Scientist: The target is an LssY C-terminal domain-containing protein from Burkholderiaceae, possibly a single domain of it. The site spans helices, strands and loops, and the binder is a 70-residue miniprotein.

Target sequence: DLTSLRAAIERLPCCATDAGGTAQADPLNAVGIGQFSDIGAALVRRNYRRDAHESDLSQRVFGRTPDFVMRKQAQAGSPATWIRGWLAPLRYQGQLVFVAQVGRPVGGRFVPRNDPHLILQGNVDEARNYLIQDLMYSGGLDKLGFTNGVGAAPYSQPRTTLDGATYYTDGLRAVVFFATRPRSMSDVEFLDWVPYLSEHDIPPPGDPADAHQ

Starting binder: MEKPLLEIRTKRRTFDVFANPKNIVVFSRRALFIIKKPKPSIKLTEEDIEEVLKILRKYLPEDETITIER

Predicted complex (target, then binder):
């Protein structure tokens, strides 16, 4: 049931590790539930394509590199969002559960997408929320809930990830259930899990100029 | 393709408003608000709109003018 699923998702690791398993890497700030074909279709409708780079292989969950990597392709005004996903050892009503990292590079849409040294932009909540909006527009979002599990890292004490990058977060995971047929935005069910209300539309002081509008 | 129930505009942004019986969803390119309705209803009521405006004023710069487009 949904209560057991919430608890299981909250027990998933907060974060990836490096290849050696000793250093903490990027946060696992999203979970996807559904059939792989439904997940793929929703993301492709929003211009995400499979696009794994060598740097993605430095992120390990469950002892392995990502099971898939998607990147939103370049368009005017589009942010350079990436999604790294791992199949979790969980099932919900026969559906697979994927845990994921959602991030954007410092510099936003102005950074060449083939740049070999992309650095995680610190406001990972904004990246997570942008993916939610993309999925709502795709017609592929059935349900949405938020869980704990990442662990809060306030702007004043940001968490370190690989390559000296830092991030801050409310500590929540967005949990997305993918629809098997198109849904309108008004049809999306919002689960009564951890309550969510976005705090700001504008990044806190000290972030790089926002280029991913 | 579904249109929003309401658009709220500022000089810099447009917020699209959607709803179901229990929730109001407000989003722009950079923001997402999932707001519980004061009273569940099929319609987007004036009370619902007031709740959205209260939240938007709290989080937008005070010099940013808000216009509702129905």
């Amino acid at each position: 049931d949904l209560t057991s699923l919430r608890a299981a998702i909250e027990r998933l690791p907060c974060c990836a590790t490096d290849a050696g398993g000793t250093a903490q890497a990027d946060p696992l700030n999203a979970v996807g539930i559904g059939q792989f074909s439904d997940i793929g279709a929703a993301l492709v409708r929003r211009n995400y394509r499979r696009d794994a780079h060598e740097s993605d292989l430095s992120q390990r969950v469950f002892g392995r590199t990502p099971d898939f990597v998607m990147r939103k392709q370049a368009q005017a005004g589009s942010p350079a969002t990436w999604i790294r996903g791992w199949l979790a050892p969980l099932r919900y009503q026969g559906q697979l559960v994927f845990v994921a990292q959602v991030g954007r590079p410092v510099g936003g849409r102005f950074v060449p997408r083939n740049d070999p040294h992309l650095i995680l932009q610190g406001n990972v909540d904004e990246a997570r929320n942008y993916l939610i909006q993309d999925l709502m527009y795709s017609g592929g979002l059935d349900k949405l809930g938020f869980t704990n599990g990442v662990g809060a890292a306030p702007y004043s004490q940001p968490r370190t990830t690989l390559d000296g990058a830092t991030y801050y977060t409310d500590g929540l995971r967005a949990v997305v259930f993918f629809a098997t047929r198109p849904r309108s935005m008004s049809d999306v069910e919002f689960l009564d899990w951890v309550p969510y209300l976005s705090e700001h539309d504008i990044p806190p002081p000290g972030d790089p100029a926002d280029a991913h509008q | 393709m579904e249109k929003p129930l309401l658009e709220i505009r500022t000089k810099r942004r447009t917020f699209d408003v959607f709803a179901n019986p229990k929730n109001i969803v407000v989003f722009s390119r950079r923001a997402l608000f999932i707001i519980k309705k004061p009273k569940p209803s099929i319609k987007l009521t004036e009370e619902d709109i007031e709740e959205v405006l209260k939240i938007l004023r709290k989080y937008l710069p005070e010099d940013e003018t808000i216009t509702i487009e129905r």

How is each step judged?

Colleague: Against the best design so far. Structures and outcomes alike come from computational prediction, not measurement.

Scientist: What do the binder's strand mutations Asn20Gln and Leu32Val do?

Colleague: They are predicted to weaken binding, so both are dropped. Originally, Asn20 hydrogen-bonds to the backbone of target Val188, and Leu32 rests against target Ile132. The variant cannot be placed reliably, so its contacts are unknown.

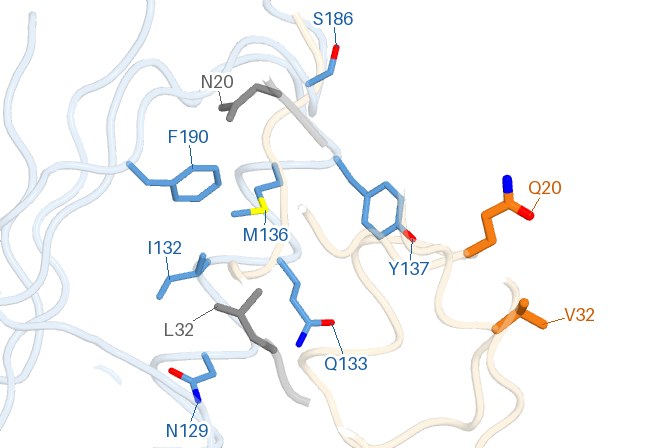
Leu32Val and Asn20Gln overlaid on the earlier pose near target Ile132 and Ser186, with old side chains gray, new ones orange and target residues blue. Dashes in these pictures mark polar contacts in a single prediction; the text goes by what most predictions agree on, which may be fewer bonds.

Scientist: And Ala19Arg, Asn23His and Ile24Val in the strands, with Glu51Arg in the helix?

Colleague: The modelled interface improves greatly, and all four carry forward. His23 meets target Phe190 as asparagine did, and the others make little contact. Nearby, binder Asn20 gains contact with target Phe190 and a hydrogen bond to the Met185 backbone, while binder Pro21 settles against target Ser186. That segment may sit better, but no single mutation can be credited.

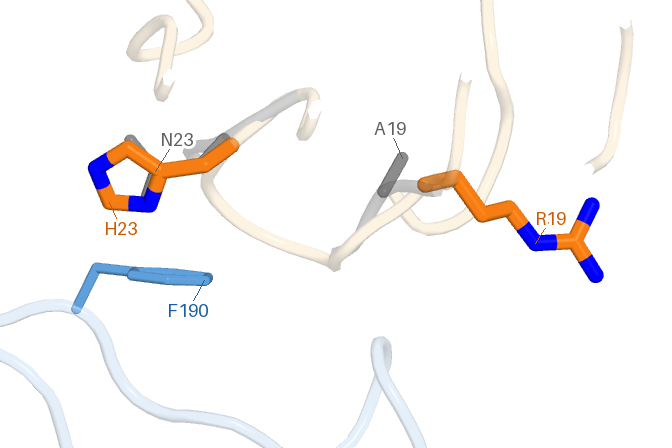
Asn23His and Ala19Arg, with target Phe190.

Scientist: What about Phe27Leu and Ile68Val, both in strands?

Colleague: This pair is predicted to strengthen binding and is kept. Leu27 retains target Gln133, Met136 and Tyr137 but gives up Met185, while position 68 stays off the interface. Binder Arg30 gains a salt bridge to target Glu126, though binder Lys36 loses one. A smaller side chain may fit the target helix better.

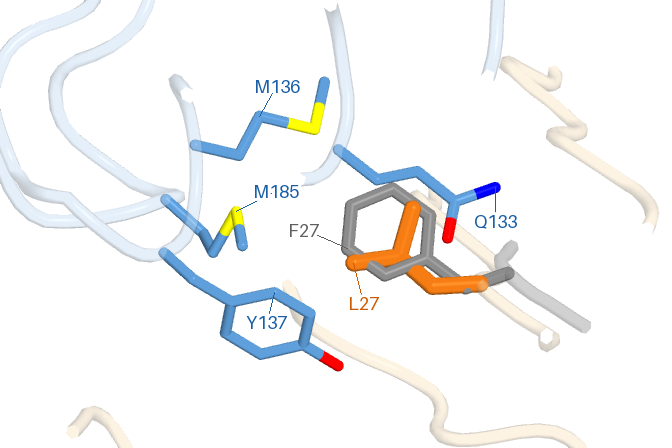
Phe27Leu beside target Gln133, Met136, Tyr137 and Met185.

Scientist: How do the loop mutations Glu2Trp and Arg12Ser fare?

Colleague: The modelled interface deteriorates, so neither stays. Trp2 reaches target Met136 and Arg183 but lacks glutamate's hydrogen bond to the Met185 backbone. Ser12 loses arginine's bond to target His212. Extra packing apparently fails to replace those polar contacts.

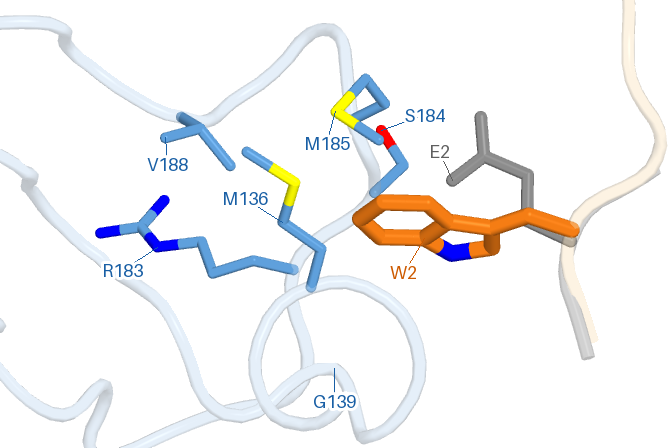
Glu2Trp near target Met136, Arg183, Ser184 and Met185.

Scientist: What follows from Pro38Lys in a loop and Ile55Val in the helix?

Colleague: Predicted binding is essentially unchanged, and they are not adopted. Position 38 has no lasting contact either way, and position 55 merely trades a glancing touch on target Glu199 for one on Ile202.

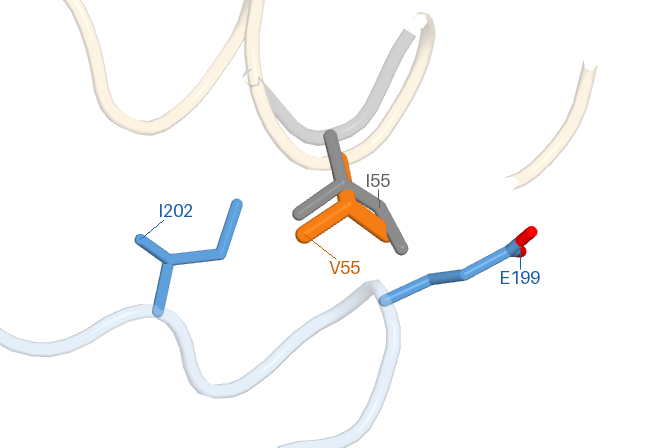
Ile55Val with target Glu199 and Ile202.

Scientist: Suppose Arg12Ile and Arg13His in a loop accompany Phe18Trp and His23Met in the strands?

Colleague: That set is predicted to weaken binding sharply and is discarded. The binder loses its arginines' contacts with target His212 and Gln213. Trp18 still meets target Tyr137 and Met185, and Met23 still meets target Phe190. The loop losses may matter, but the four effects cannot be separated.

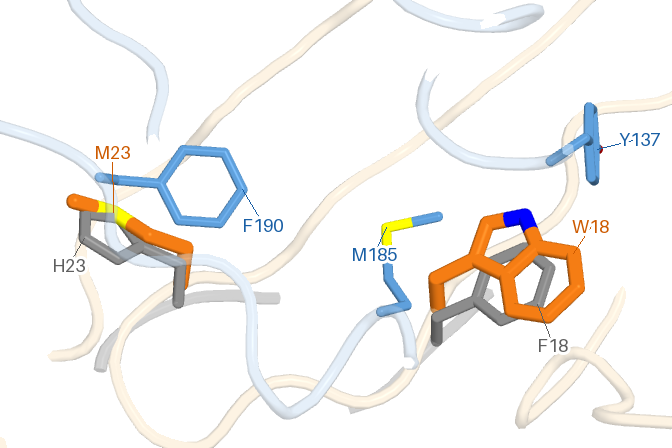
Phe18Trp and His23Met near target Tyr137, Met185 and Phe190.

Scientist: And Arg13Gly with the strand mutation Phe33Gln?

Colleague: The modelled interface deteriorates markedly, so both go. Gln33 keeps phenylalanine's contact with target Ser198 and adds a hydrogen bond there. However, Gly13 lets go of target Gln213, and binder Leu32 loses its backbone bond to target Tyr196. Perhaps the ring helps position that strand.

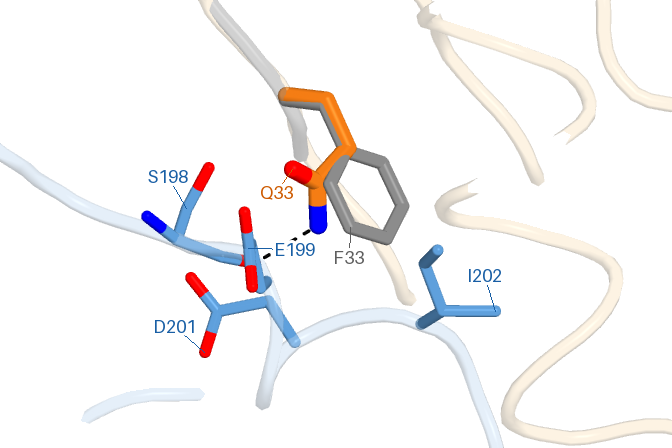
Phe33Gln beside target Ser198 and Ile202.

Scientist: What happens with Phe18Tyr and the loop mutation Arg29Gly?

Colleague: Predicted binding stays about level, and the best design so far stands. Gly29 makes a backbone hydrogen bond to target Gln133, whereas arginine only grazed the surface. Tyr18 keeps target Met185 but loses Tyr137, so gain and loss may cancel.

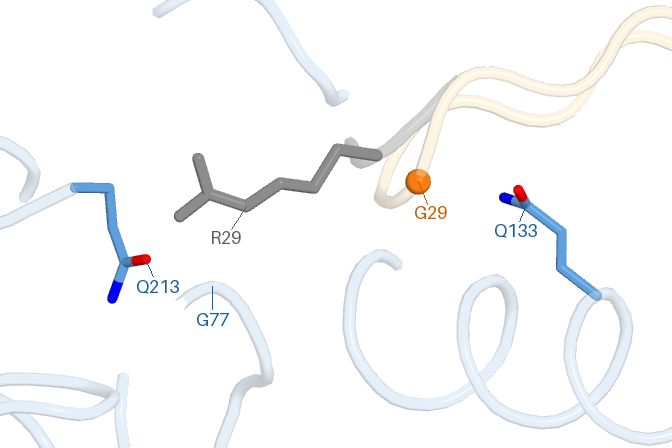
Arg29Gly with target Gly77, Gln133 and Gln213.

Scientist: What if Arg29Gly comes with Arg12Asp?

Colleague: The modelled interface is much the same, and neither is retained. Gly29 only brushes target Tyr130 and Gln133. Asp12 loses the hydrogen bond to target His212, suggesting that this bond is dispensable.

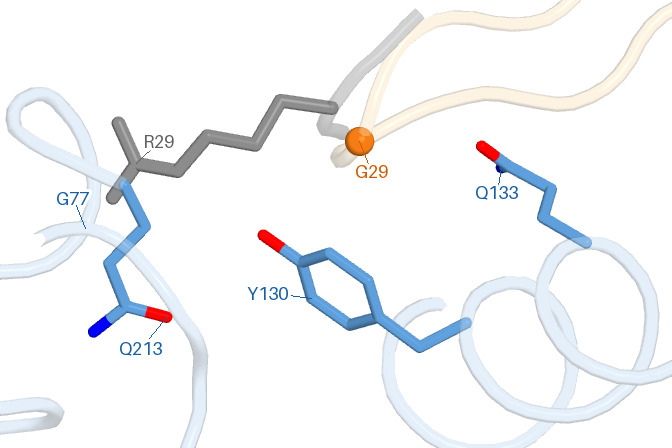
Arg29Gly near target Tyr130 and Gln133.

Scientist: How about Arg13Pro and Arg29Gln?

Colleague: Together they are predicted to weaken binding and are set aside. Gln29 gains a hydrogen bond to the backbone of target Gly77, but Pro13 loses target Gln213. Proline may also constrain its loop unfavorably.

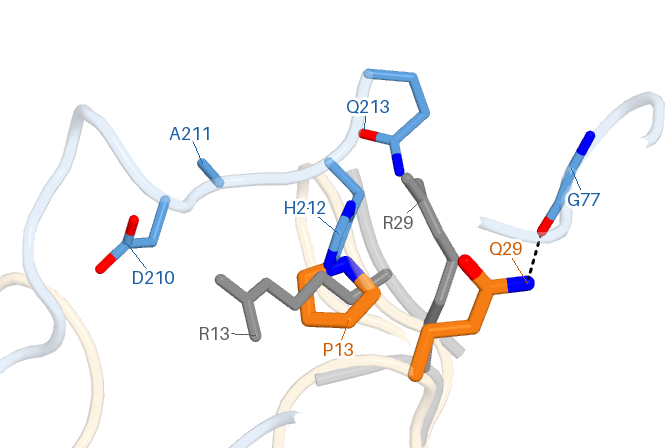
Arg29Gln and Arg13Pro, with target Gly77 and Gln213.

Scientist: What do Leu27Tyr and the loop mutation Ile42Leu bring?

Colleague: A large deterioration in the modelled interface, so they are rejected. Position 42 still only skims target Ser186, and Tyr27 touches the same helix residues as leucine. Yet binder Phe18 loses target Tyr137, and binder Leu32 loses its bond to target Tyr196. The bulkier, more polar ring plausibly displaces its neighbors.

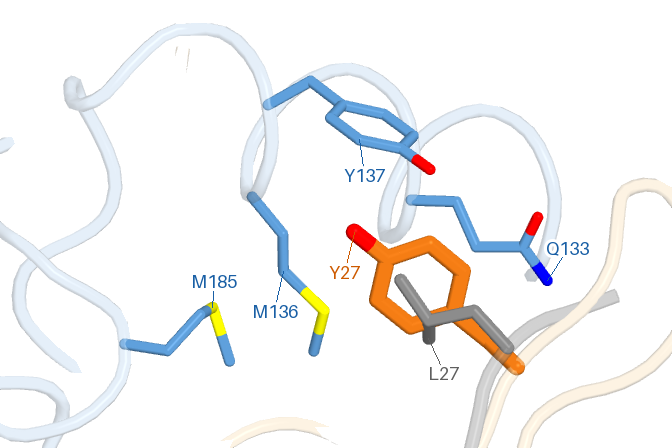
Leu27Tyr against target Gln133, Met136, Tyr137 and Met185.

Scientist: And the adjacent loop mutations Ser28Asp and Arg29Gly?

Colleague: This step is predicted to strengthen binding, and both join the best design so far. The backbone hydrogen bond to target Gln133 moves from position 28 to Gly29, although some packing on target Met136 and Tyr196 is lost. Glycine's flexibility may suit this turn, but its earlier pairings gave no gain, so Asp28 or the combination may matter.

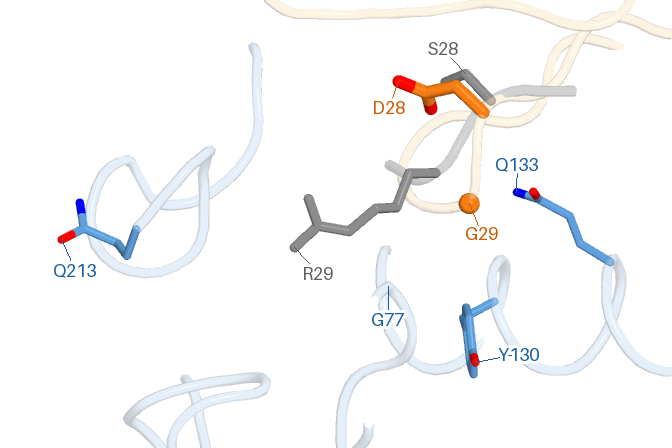
Arg29Gly and Ser28Asp near target Tyr130 and Gln133.

Scientist: What about Arg19Trp and Ile34Trp in the strands?

Colleague: They are predicted to weaken binding greatly and are left out. Where isoleucine met target Phe190, Trp34 also reaches target Leu144, Phe146 and Tyr196. Position 19 remains marginal, but binder Asn20 and Pro21 lose the contacts they gained earlier. Either tryptophan could be unseating that segment.

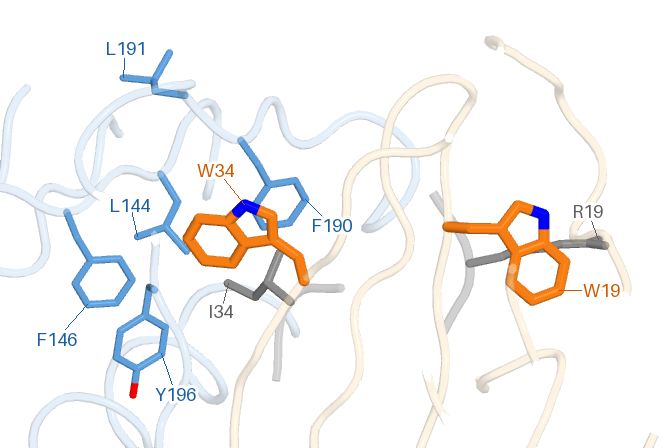
Ile34Trp and Arg19Trp, with target Leu144, Phe146, Phe190 and Tyr196.

Scientist: How do Phe33Thr and Ile34Leu compare?

Colleague: The modelled interface deteriorates, so neither is kept. Position 33 shifts from target Leu197 to Ser198. Leu34 retains target Phe190 and adds a backbone bond to Ser198, but binder Val25 loses target Met185. Threonine may be too small and polar to replace the ring.

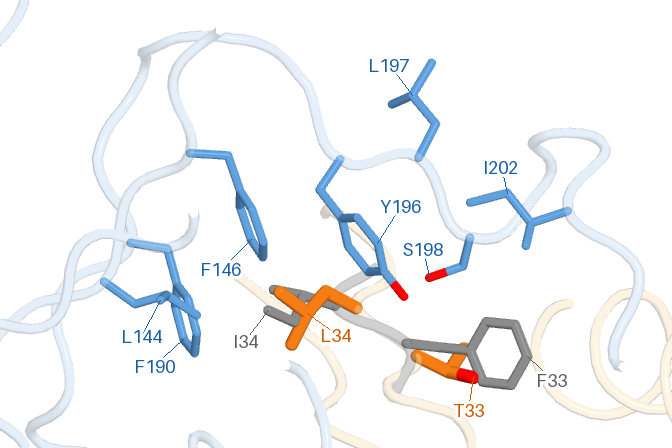
Ile34Leu and Phe33Thr near target Phe190, Leu197 and Ser198.

Scientist: And Ala31Leu in the loop, with Leu32Ile, Phe33Tyr and Ile34Leu along the following strand?

Colleague: Binding is predicted to weaken, and the set is dropped. Leu31 adds packing on target Leu197 and Pro203, Tyr33 moves to target Ile202 and Pro203, and Leu34 gains a backbone bond to target Leu197. Ile32, however, loses target Met136 and the bond to Tyr196. Branching near the backbone may fit poorly there.

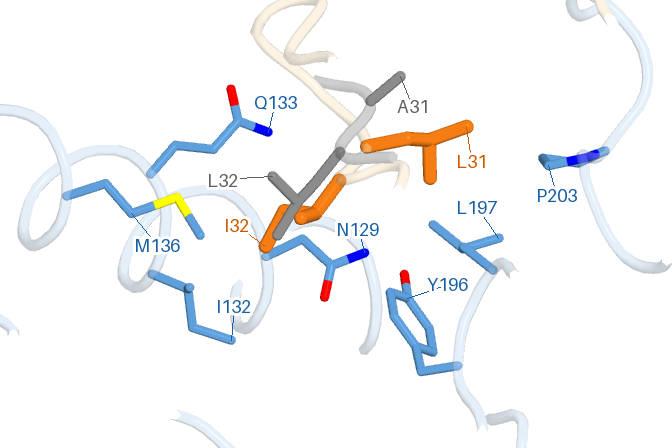
Leu32Ile and Ala31Leu, with target Ile132, Met136, Tyr196 and Leu197.

Scientist: What do Pro21Lys and Pro38Lys do in the loops?

Colleague: The modelled interface deteriorates, so both prolines stay. Lys21 loses target Ser186, and binder Asn20 loses target Met185 and Phe190. Position 38 remains out of contact, and its mutation appeared in a neutral step, so losing the rigid Pro21 is the likelier cause.

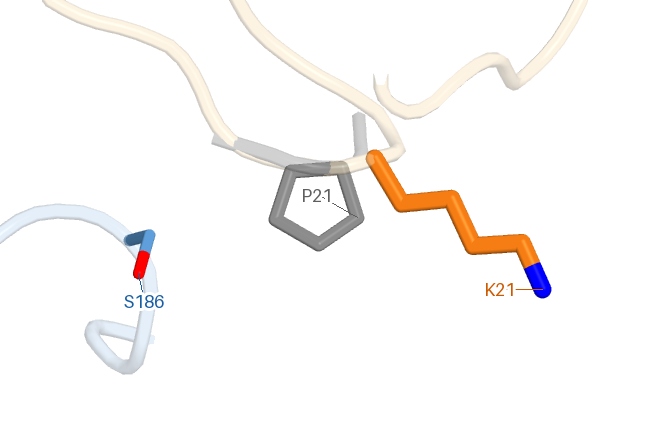
Pro21Lys beside target Ser186.

Scientist: Which design is best overall?

Colleague: The one carrying Ala19Arg, Asn23His, Ile24Val, Phe27Leu, Ser28Asp, Arg29Gly, Glu51Arg and Ile68Val. Its modelled interface is confident and greatly improved over the start.

Its sequence is: MEKPLLEIRTKRRTFDVFRNPKHVVVLDGRALFIIKKPKPSIKLTEEDIERVLKILRKYLPEDETITVER

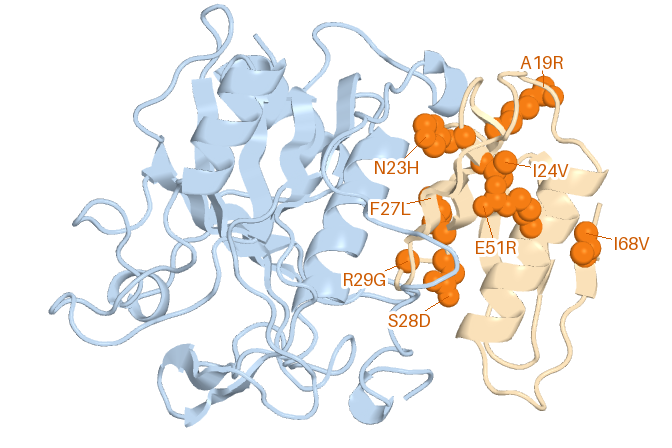
The final complex, with the target pale blue, the binder pale orange and side chains that differ from the start as orange spheres.

Scientist: So what does this target want from a binder?

Colleague: The predictions favor a hydrophobic strand face with moderately sized side chains. Binder Val25, Leu27, Leu32 and Ile34, alongside aromatic Phe18, cover target Ile132, Met136, Tyr137, Met185 and Phe190. Binder His23 also meets target Phe190, binder Phe33 lies on target Leu197, and the binder helix covers target Ile202.

Around that face they favor polar anchors: binder Glu2 and Asn20 bonding to the target backbone, with Pro21 alongside; the backbone of binder Gly29 and Ala31 bonding to target Gln133; and binder Arg30 and Arg51 pairing with target Glu126 and Glu199, respectively.

They appear to disfavor aromatic bulk at binder positions 27 and 34, valine or isoleucine at 32, and replacing Arg13, Pro21 or Phe33, though each inference rests on combined mutations. Added contacts often fail to help when established hydrogen bonds are lost.